# Editing a helical minibinder against RimM

The target was the ribosome maturation factor RimM from Gammaproteobacteria, and the starting design was a 65-residue minibinder.

Target sequence: MSKDKQAAPGQPLVVGRITSVFGVKGWVKLYSHTDPMQGIFDYPNWWLKTASGWKSIELNQGRLQGRGLVAAVKGYNDRDLVKEICGMDVYIDASNLPDLDDGDYYWSQLEGLKVITKEGVLLGKVFQMMETGANDVLVVRACEGSFDREERLLPYVPDQYVLSVNLEQQEMVVDWDPEF

Starting design: SRTLWERLTPEQRLELRLAAVVLHVYLDDLRRAGEDTPETIIQAMQEVIEIFPDPFKEIIEVANQ

A model of the two together, with the target as the first chain:
Amino acid sequence: MSKDKQAAPGQPLVVGRITSVFGVKGWVKLYSHTDPMQGIFDYPNWWLKTASGWKSIELNQGRLQGRGLVAAVKGYNDRDLVKEICGMDVYIDASNLPDLDDGDYYWSQLEGLKVITKEGVLLGKVFQMMETGANDVLVVRACEGSFDREERLLPYVPDQYVLSVNLEQQEMVVDWDPEF
Amino acid sequence: SRTLWERLTPEQRLELRLAAVVLHVYLDDLRRAGEDTPETIIQAMQEVIEIFPDPFKEIIEVANQ
Repeated sequence: MSKDKQAAPGQPLVVGRITSVFGVKGWVKLYSHTDPMQGIFDYPNWWLKTASGWKSIELNQGRLQGRGLVAAVKGYNDRDLVKEICGMDVYIDASNLPDLDDGDYYWSQLEGLKVITKEGVLLGKVFQMMETGANDVLVVRACEGSFDREERLLPYVPDQYVLSVNLEQQEMVVDWDPEF
Repeated sequence: SRTLWERLTPEQRLELRLAAVVLHVYLDDLRRAGEDTPETIIQAMQEVIEIFPDPFKEIIEVANQ
């Protein structure tokens, strides 16, 4: 581990954007990509991609303000300092996300996994996850070696349709008919 | 003449594809529980239409021509 020398996030994942100054004491307005939008505050170690490279910053406080979000960043305590970071995307290091309970995964961990049926048929890779109001859905797009070139929608229901997830091998085994 | 599928927008096609997956899960759950009756199947279809109403409006519109 070279944590003391880390110059960049191991696996950068954009979670929001600093949009503008809020007030005169160094607070900023945020646009959040998380759901719920306050989830961006669960990750106090942020990275900004600047012209000279990655910059690590740390959240001091965050809260709802009206229909939006405001935050204070450590070391940025006046309006002129925070102007330097306005307009920047906020990243976290996805490699540091805590493990969930057995069988639970962050959507970012599932994206890019090879999707293989229990019969050994490679359907493709997870392109994205979709929420429907019922079960979540995997969007699976063909990759090199896939059975065919079709995009497929598969139900993300652990144990029933998603039989295993192996993050080390980057594979997901599913019970799904390729001709569905 | 054109099929119903060919008349739908890409967004409506995506919603129908999602609806098919959601309905499959509902129906599979009913079968596994031994509760797949005509009444429960119709209820499952109604729930799917409530989640994805737009493509089913188009289907109804075409059927009434």

All structures and effects described here were computed by comparing modelled complexes, not measured.

The binder laid helix 1 across the target's strands and loops. Its Leu18, Val21, Val22 and Val25 covered a largely hydrophobic surface that included target Met130, Ala134, Val137, Leu153 and Pro155, while its His24 met target Tyr161, Trp176 and Phe180. Polar contacts flanked this patch: binder Arg17 with target Glu151, and binder Asp28 and Asp29 with target Gln160. From helix 2, Phe52 reached target Thr132.

Each design was made from, and compared with, the best one so far, called the reference.

## 1. p.Ala20Ser

Binder Ala20, in helix 1, only grazed target Phe180. With serine there, the binder was predicted to bind about as strongly, and the reference stayed. Ser20 made the same glancing contact, which suggested that this marginal site could accept a small polar group.

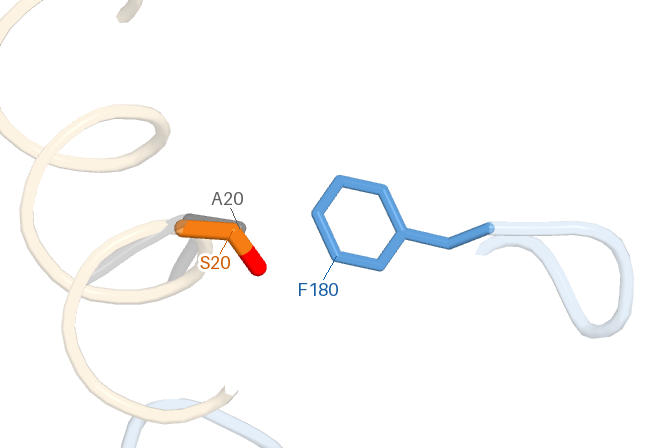
The p.Ala20Ser edit beside target Phe180, with the old side chain gray, the new one orange and target residues blue. These views use one predicted model apiece and draw its polar contacts as dashes; a bond that most other predictions lack is treated as absent in the text.

## 2. p.Tyr26Phe/p.Asp29Asn/p.Ile42Lys/p.Glu61Lys

In binder helix 1, Tyr26 rested on target Ala134 and Asp29 hydrogen-bonded to target Gln160. Ile42 and Glu61, in helix 2, had no lasting contact with RimM. After these edits, the binder was predicted to bind tighter, and this design became the reference.

Phe26 and Asn29 kept their predecessors' contacts, and neither lysine gained a partner, so the contacts did not explain the gain. The binder's more positive charge may have suited the acidic target, but no single edit could be credited.

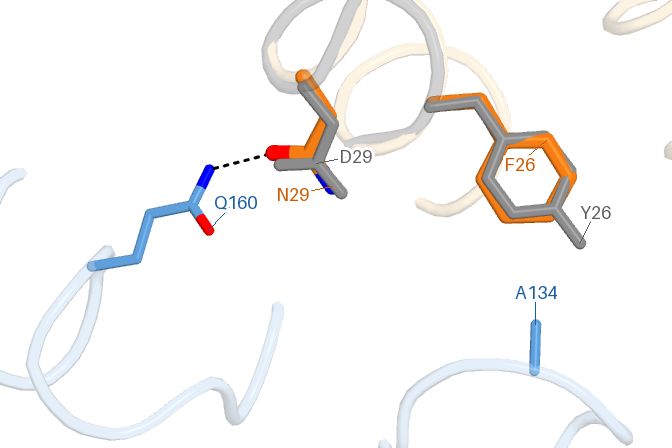
The p.Asp29Asn and p.Tyr26Phe edits with target Ala134 and Gln160.

## 3. p.Gln46Ala

Binder Gln46 sat in helix 2, off the interface. The calculations indicated that alanine there was roughly neutral toward complex formation, and the edit was not kept. Ala46 also stayed clear of the target, so the shorter side chain probably cost nothing at the interface.

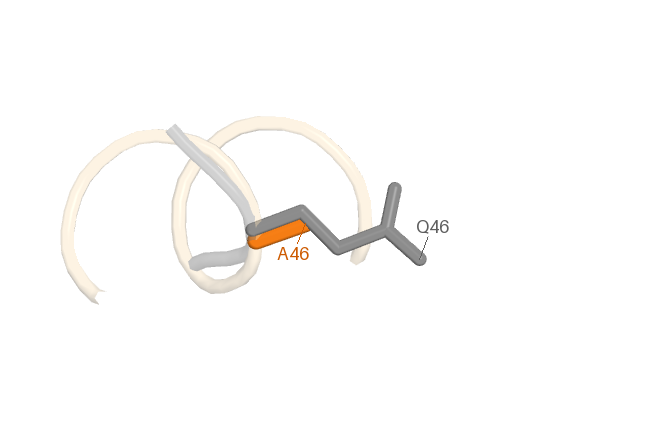
The p.Gln46Ala edit, with no target residue near enough to draw.

## 4. p.Leu14Phe/p.Arg17Leu/p.Asn29Glu/p.Arg32His

Binder Leu14 touched target Met130. Arg17 formed a salt bridge with target Glu151, hydrogen-bonded to its backbone and lay against Leu153. Asn29 and Arg32 both met target Gln160. The variant's predicted affinity was far lower than that of the reference, which was retained.

Phe14 added target Leu153, but Leu17 merely brushed that residue and lost both links to Glu151. Glu29 moved to target Gln65 and the Gly66 backbone, His32 disengaged, and binder Val22 left target Ala134. Disrupting polar anchors at both ends of the patch plausibly let the helix shift.

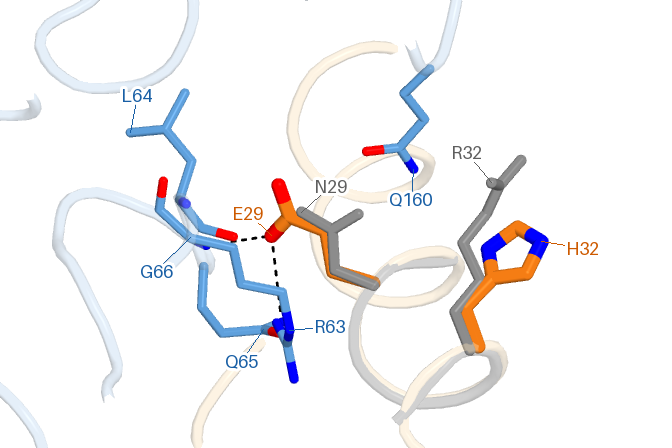
The p.Asn29Glu and p.Arg32His edits, with the old binder laid onto the new pose, among target Gln65, Gly66 and Gln160.

## 5. p.Leu18Ile/p.Val22Leu/p.Val25Lys/p.Ile51Met

Binder Leu18 lay on target Met130, Val137 and Leu153, Val22 on Thr132 and Ala134, and Val25 on Asn135, Pro155 and Tyr161. Binder Ile51 skimmed target Thr132 and Ala134. Given these edits, the binder was expected to bind much worse, and they were dropped.

The model could not place this variant reliably, so its contacts were unknown. A charged lysine in the hydrophobic center was one plausible cause, as was reshaping its neighbors at the same time.

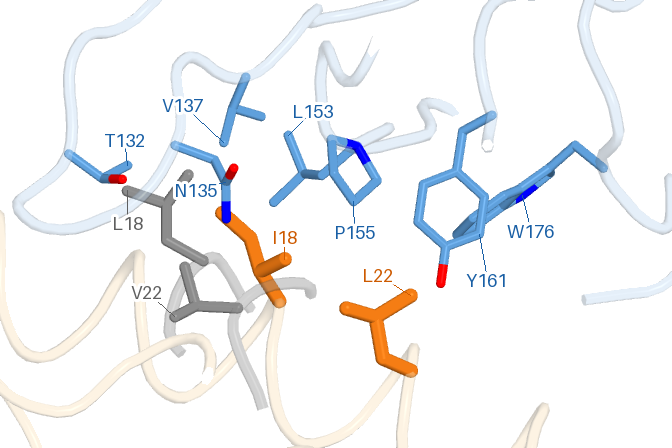
The p.Leu18Ile and p.Val22Leu edits near target Thr132, Asn135, Val137 and Leu153.

## 6. p.Val21Ile

Binder Val21 nestled against target Leu153 and Pro155. Isoleucine there left predicted binding essentially as it was, and the reference kept valine. Ile21 held those contacts and also reached target Val137, Trp176 and Phe180. The site apparently had room for another methylene, although the wider contact brought no clear benefit.

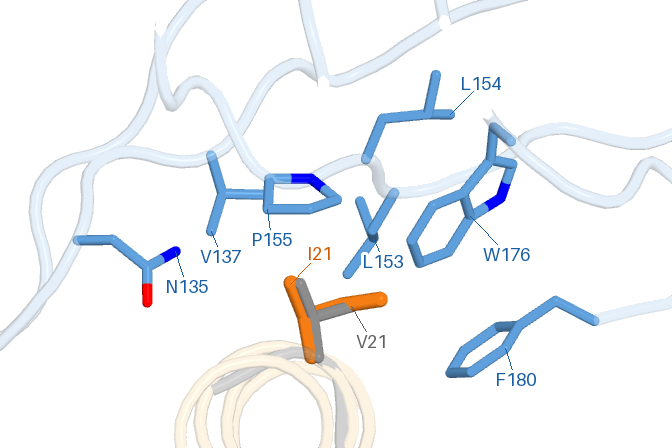
The p.Val21Ile edit among target Val137, Leu153, Pro155, Trp176 and Phe180.

## 7. p.Arg17His/p.His24Phe/p.Asn29Leu/p.Ile51Met

In the reference, binder Arg17 held target Glu151 and Leu153, and His24 sat against target Tyr161, Trp176 and Phe180. Asn29 hydrogen-bonded to target Gln160, while Ile51 lightly met Thr132 and Ala134. Edited at these positions, the binder was predicted to bind far less strongly, so the reference stood.

His17 kept only target Leu153, and Leu29 touched Gln160 without a hydrogen bond. Phe24 retained the aromatic contacts, and Met51 settled on target Ala134, which binder Val22 lost. The missing polar bonds were a likely cause, though no edit was isolated.

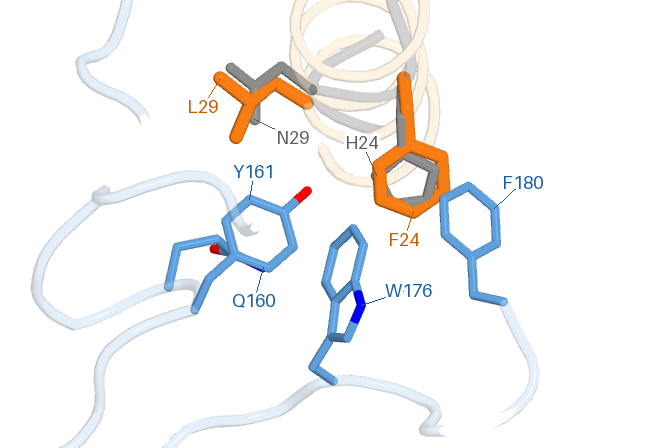
The p.His24Phe and p.Asn29Leu edits with target Gln160, Tyr161, Trp176 and Phe180.

## 8. p.Ile51Leu

Binder Ile51, in helix 2, had only a faint contact with target Thr132 and Ala134. After the change to leucine, modelled binding was much as before, and the edit was set aside. Leu51 leaned on target Gly133, while binder Val22 lost Ala134. One small loop contact may simply have offset another.

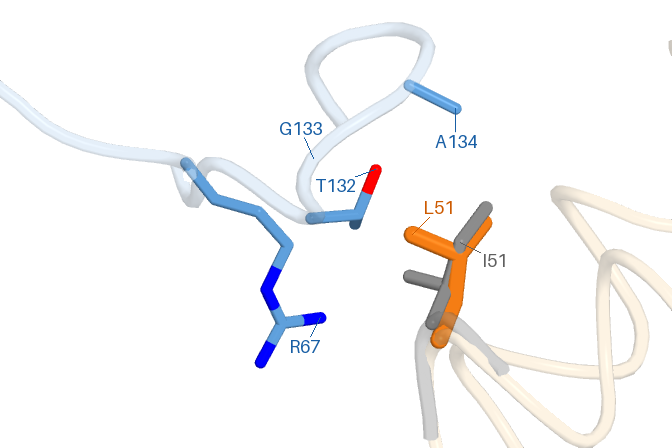
The p.Ile51Leu edit near target Arg67, Thr132, Gly133 and Ala134.

## 9. p.Val22Ile

Binder Val22 faced the target loop at Thr132 and Ala134. The calculations indicated that isoleucine neither favored nor disfavored the complex appreciably, and the reference was unchanged. Ile22 kept target Ala134 and exchanged Thr132 for Asn135. The loop seemed to accommodate either β-branched side chain.

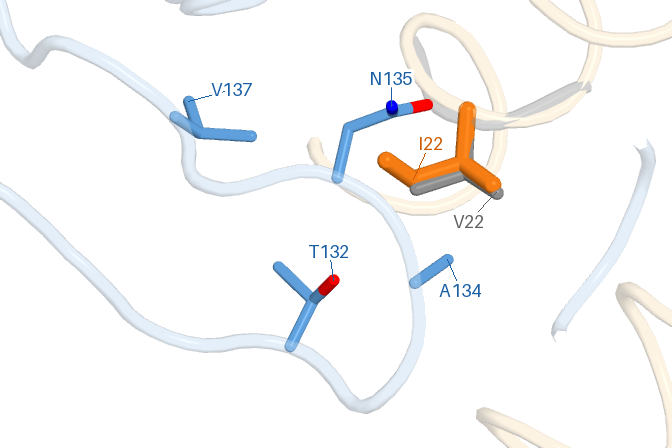
The p.Val22Ile edit, with the old binder laid onto the new pose, beside target Thr132, Ala134, Asn135 and Val137.

## 10. p.Leu18Phe

Binder Leu18 occupied the strand surface formed by target Met130, Val137 and Leu153. With phenylalanine there, predicted affinity was lower than the reference's, and leucine was retained. Phe18 met the same residues, but binder Leu14 lost target Met130. The bulkier, rigid ring probably fitted less well and displaced its neighbor.

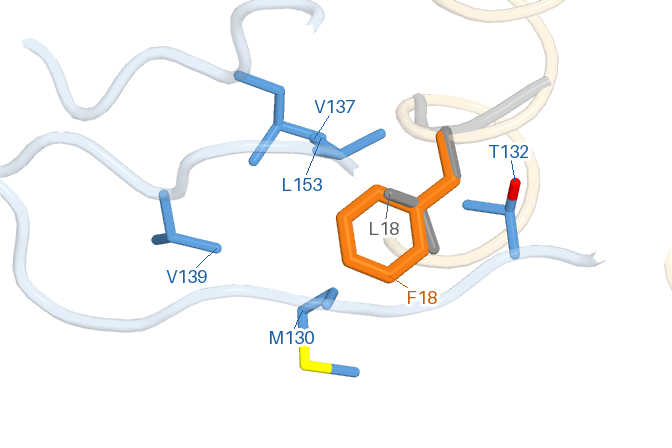
The p.Leu18Phe edit against target Met130, Thr132, Val137 and Leu153.

## 11. p.Pro53Arg

Binder Pro53, in helix 2, made no persistent contact with the target. Given arginine there, the binder was expected to bind better, and this design became the reference.

Arg53 found no partner either, and binder Phe52 lost target Thr132, so direct contacts did not account for the gain. Removing proline may have relaxed the local backbone, or the added positive charge may have helped at a distance.

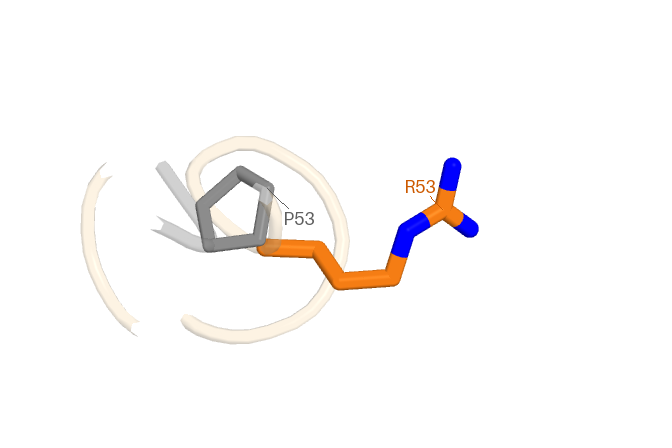
The p.Pro53Arg edit, with no target residue within drawing range.

## 12. p.Glu15Phe/p.Leu18Ile/p.His24Phe/p.Asn29His

In this reference, binder Glu15 formed a salt bridge with target Arg67, and Leu18 touched target Thr132 as well as Met130, Val137 and Leu153. His24 lay on the target's aromatic cluster, and Asn29 bonded to Gln160. Together, the edits greatly weakened predicted binding and were not carried forward.

Phe15 lost target Arg67, Ile18 lost Val137 and Leu153, and binder Val22 slipped off Thr132. Phe24 kept its aromatic neighbors, and His29 still hydrogen-bonded to target Gln160. The broken salt bridge and poorer coverage of the strands were the likeliest explanations.

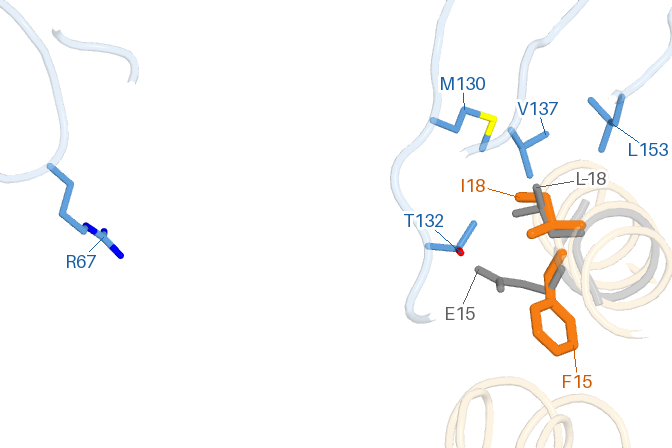
The p.Leu18Ile and p.Glu15Phe edits with target Arg67, Met130, Thr132, Val137 and Leu153.

## 13. p.Leu18Ile/p.Val21Pro/p.Asp28Leu/p.Arg32Tyr

Binder Leu18 and Val21 covered the target's hydrophobic strands, sharing Leu153. Asp28 hydrogen-bonded to target Gln160 and Tyr161, and Arg32 lay alongside Gln160. So edited, the binder was predicted to bind far less strongly, and the reference stayed.

No trustworthy binding arrangement emerged. Proline could have distorted the middle of helix 1, and leucine could not make the hydrogen bonds of Asp28, but these explanations remained inferences.

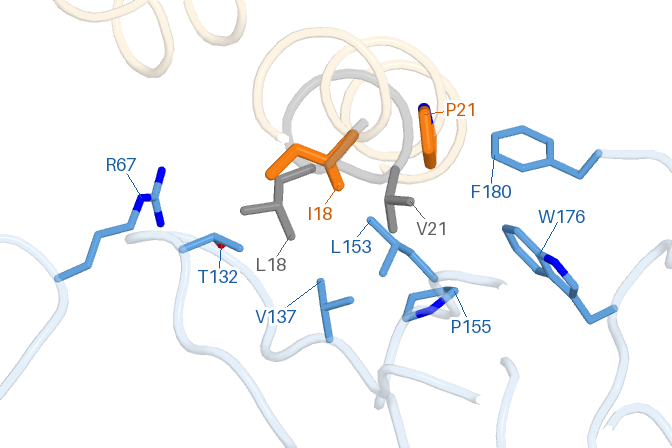
The p.Leu18Ile and p.Val21Pro edits, with the variant laid onto the earlier design's pose, near target Val137, Leu153, Pro155 and Trp176.

## 14. p.Leu14Gln/p.His24Lys/p.Arg32Ile/p.Met45Phe

Binder Leu14 touched target Met130, His24 met Tyr161, Trp176 and Phe180, and Arg32 touched Gln160. Binder Met45 lay away from the interface. After these edits, the binder was expected to bind more loosely, and none was kept.

Gln14 switched to target Leu153, Lys24 lost Tyr161, and Ile32 scarcely reached Gln160. Phe45 stayed off the target. Binder Asp28 also lost its hydrogen bond to Gln160, suggesting a weaker hold on that loop.

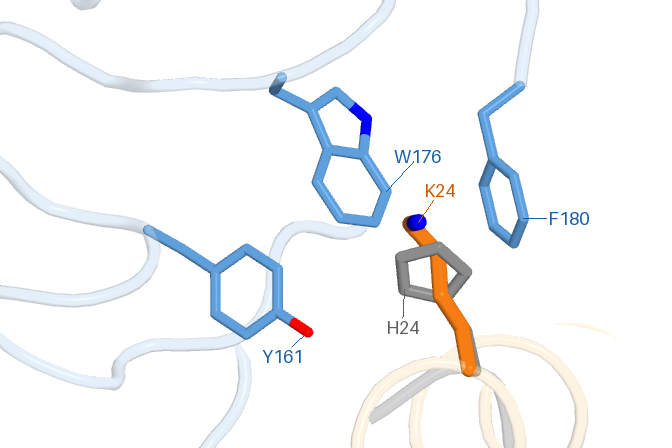
The p.His24Lys edit beside target Tyr161, Trp176 and Phe180.

## 15. p.Leu18Phe/p.Val22His/p.Asp28His/p.Arg32His

Binder Leu18 and Val22 covered the target's strands and the Thr132 loop. Asp28 bonded to target Gln160 and Tyr161, with Arg32 also against Gln160. The calculations indicated that these edits strongly disfavored complex formation, and the reference was retained.

The variant's position on RimM was too uncertain to assign contacts. Phe18 had been unfavorable alone in design 10, and the histidines may have added crowding at position 22 and disturbed hydrogen bonding at position 28.

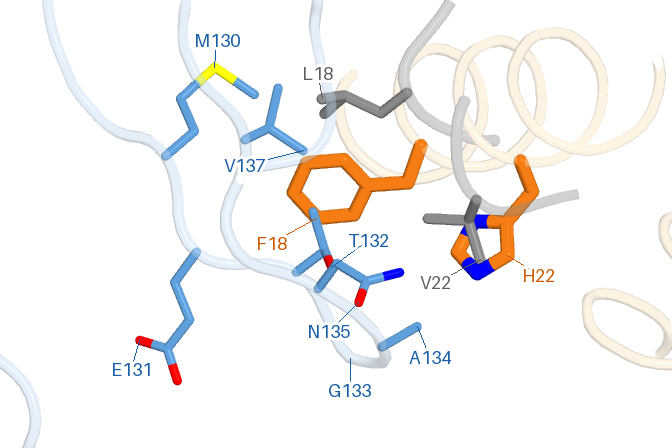
The p.Leu18Phe and p.Val22His edits near target Met130, Thr132, Ala134, Asn135 and Val137.

## The final design

Design 11 was the best overall, carrying p.Tyr26Phe/p.Asp29Asn/p.Ile42Lys/p.Pro53Arg/p.Glu61Lys. It was predicted to bind far better than the start, through a confidently modelled interface.

Final sequence: SRTLWERLTPEQRLELRLAAVVLHVFLDNLRRAGEDTPETIKQAMQEVIEIFRDPFKEIIKVANQ

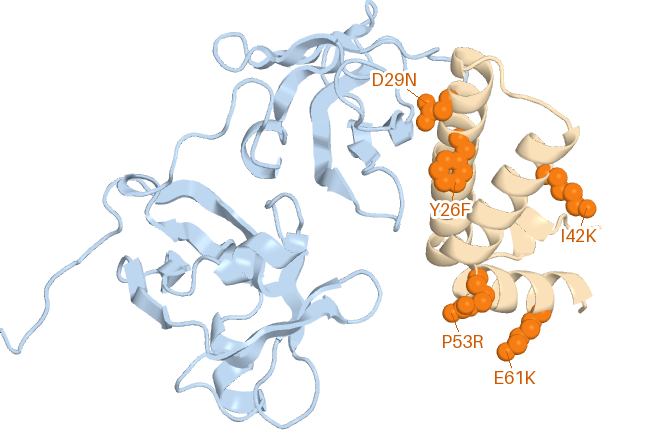
The whole final complex, with the target pale blue, the binder pale orange and side chains that differ from the start as orange spheres.

## What RimM wants from a binder

The predictions favored a helix with an aliphatic center. Binder Leu18 suited target Met130, Val137 and Leu153, valine or isoleucine served at positions 21 and 22, and Val25 covered target Pro155 and Tyr161. At the margins, Leu14 met target Met130, Phe26 met Ala134, and the His24 ring lay against the aromatic cluster.

The favored designs also held polar anchors at both ends: binder Glu15 with target Arg67, Arg17 with Glu151, Asp28 with Gln160 and Tyr161, and Asn29 with Gln160, flanked by Arg32. Both predicted gains added positive charge away from the interface, although charge was never isolated as the cause.

The predictions argued most directly against phenylalanine at position 18. On the weaker evidence of combined edits, they also disfavored isoleucine there, proline or lysine in the central patch, and replacements that broke the polar anchors.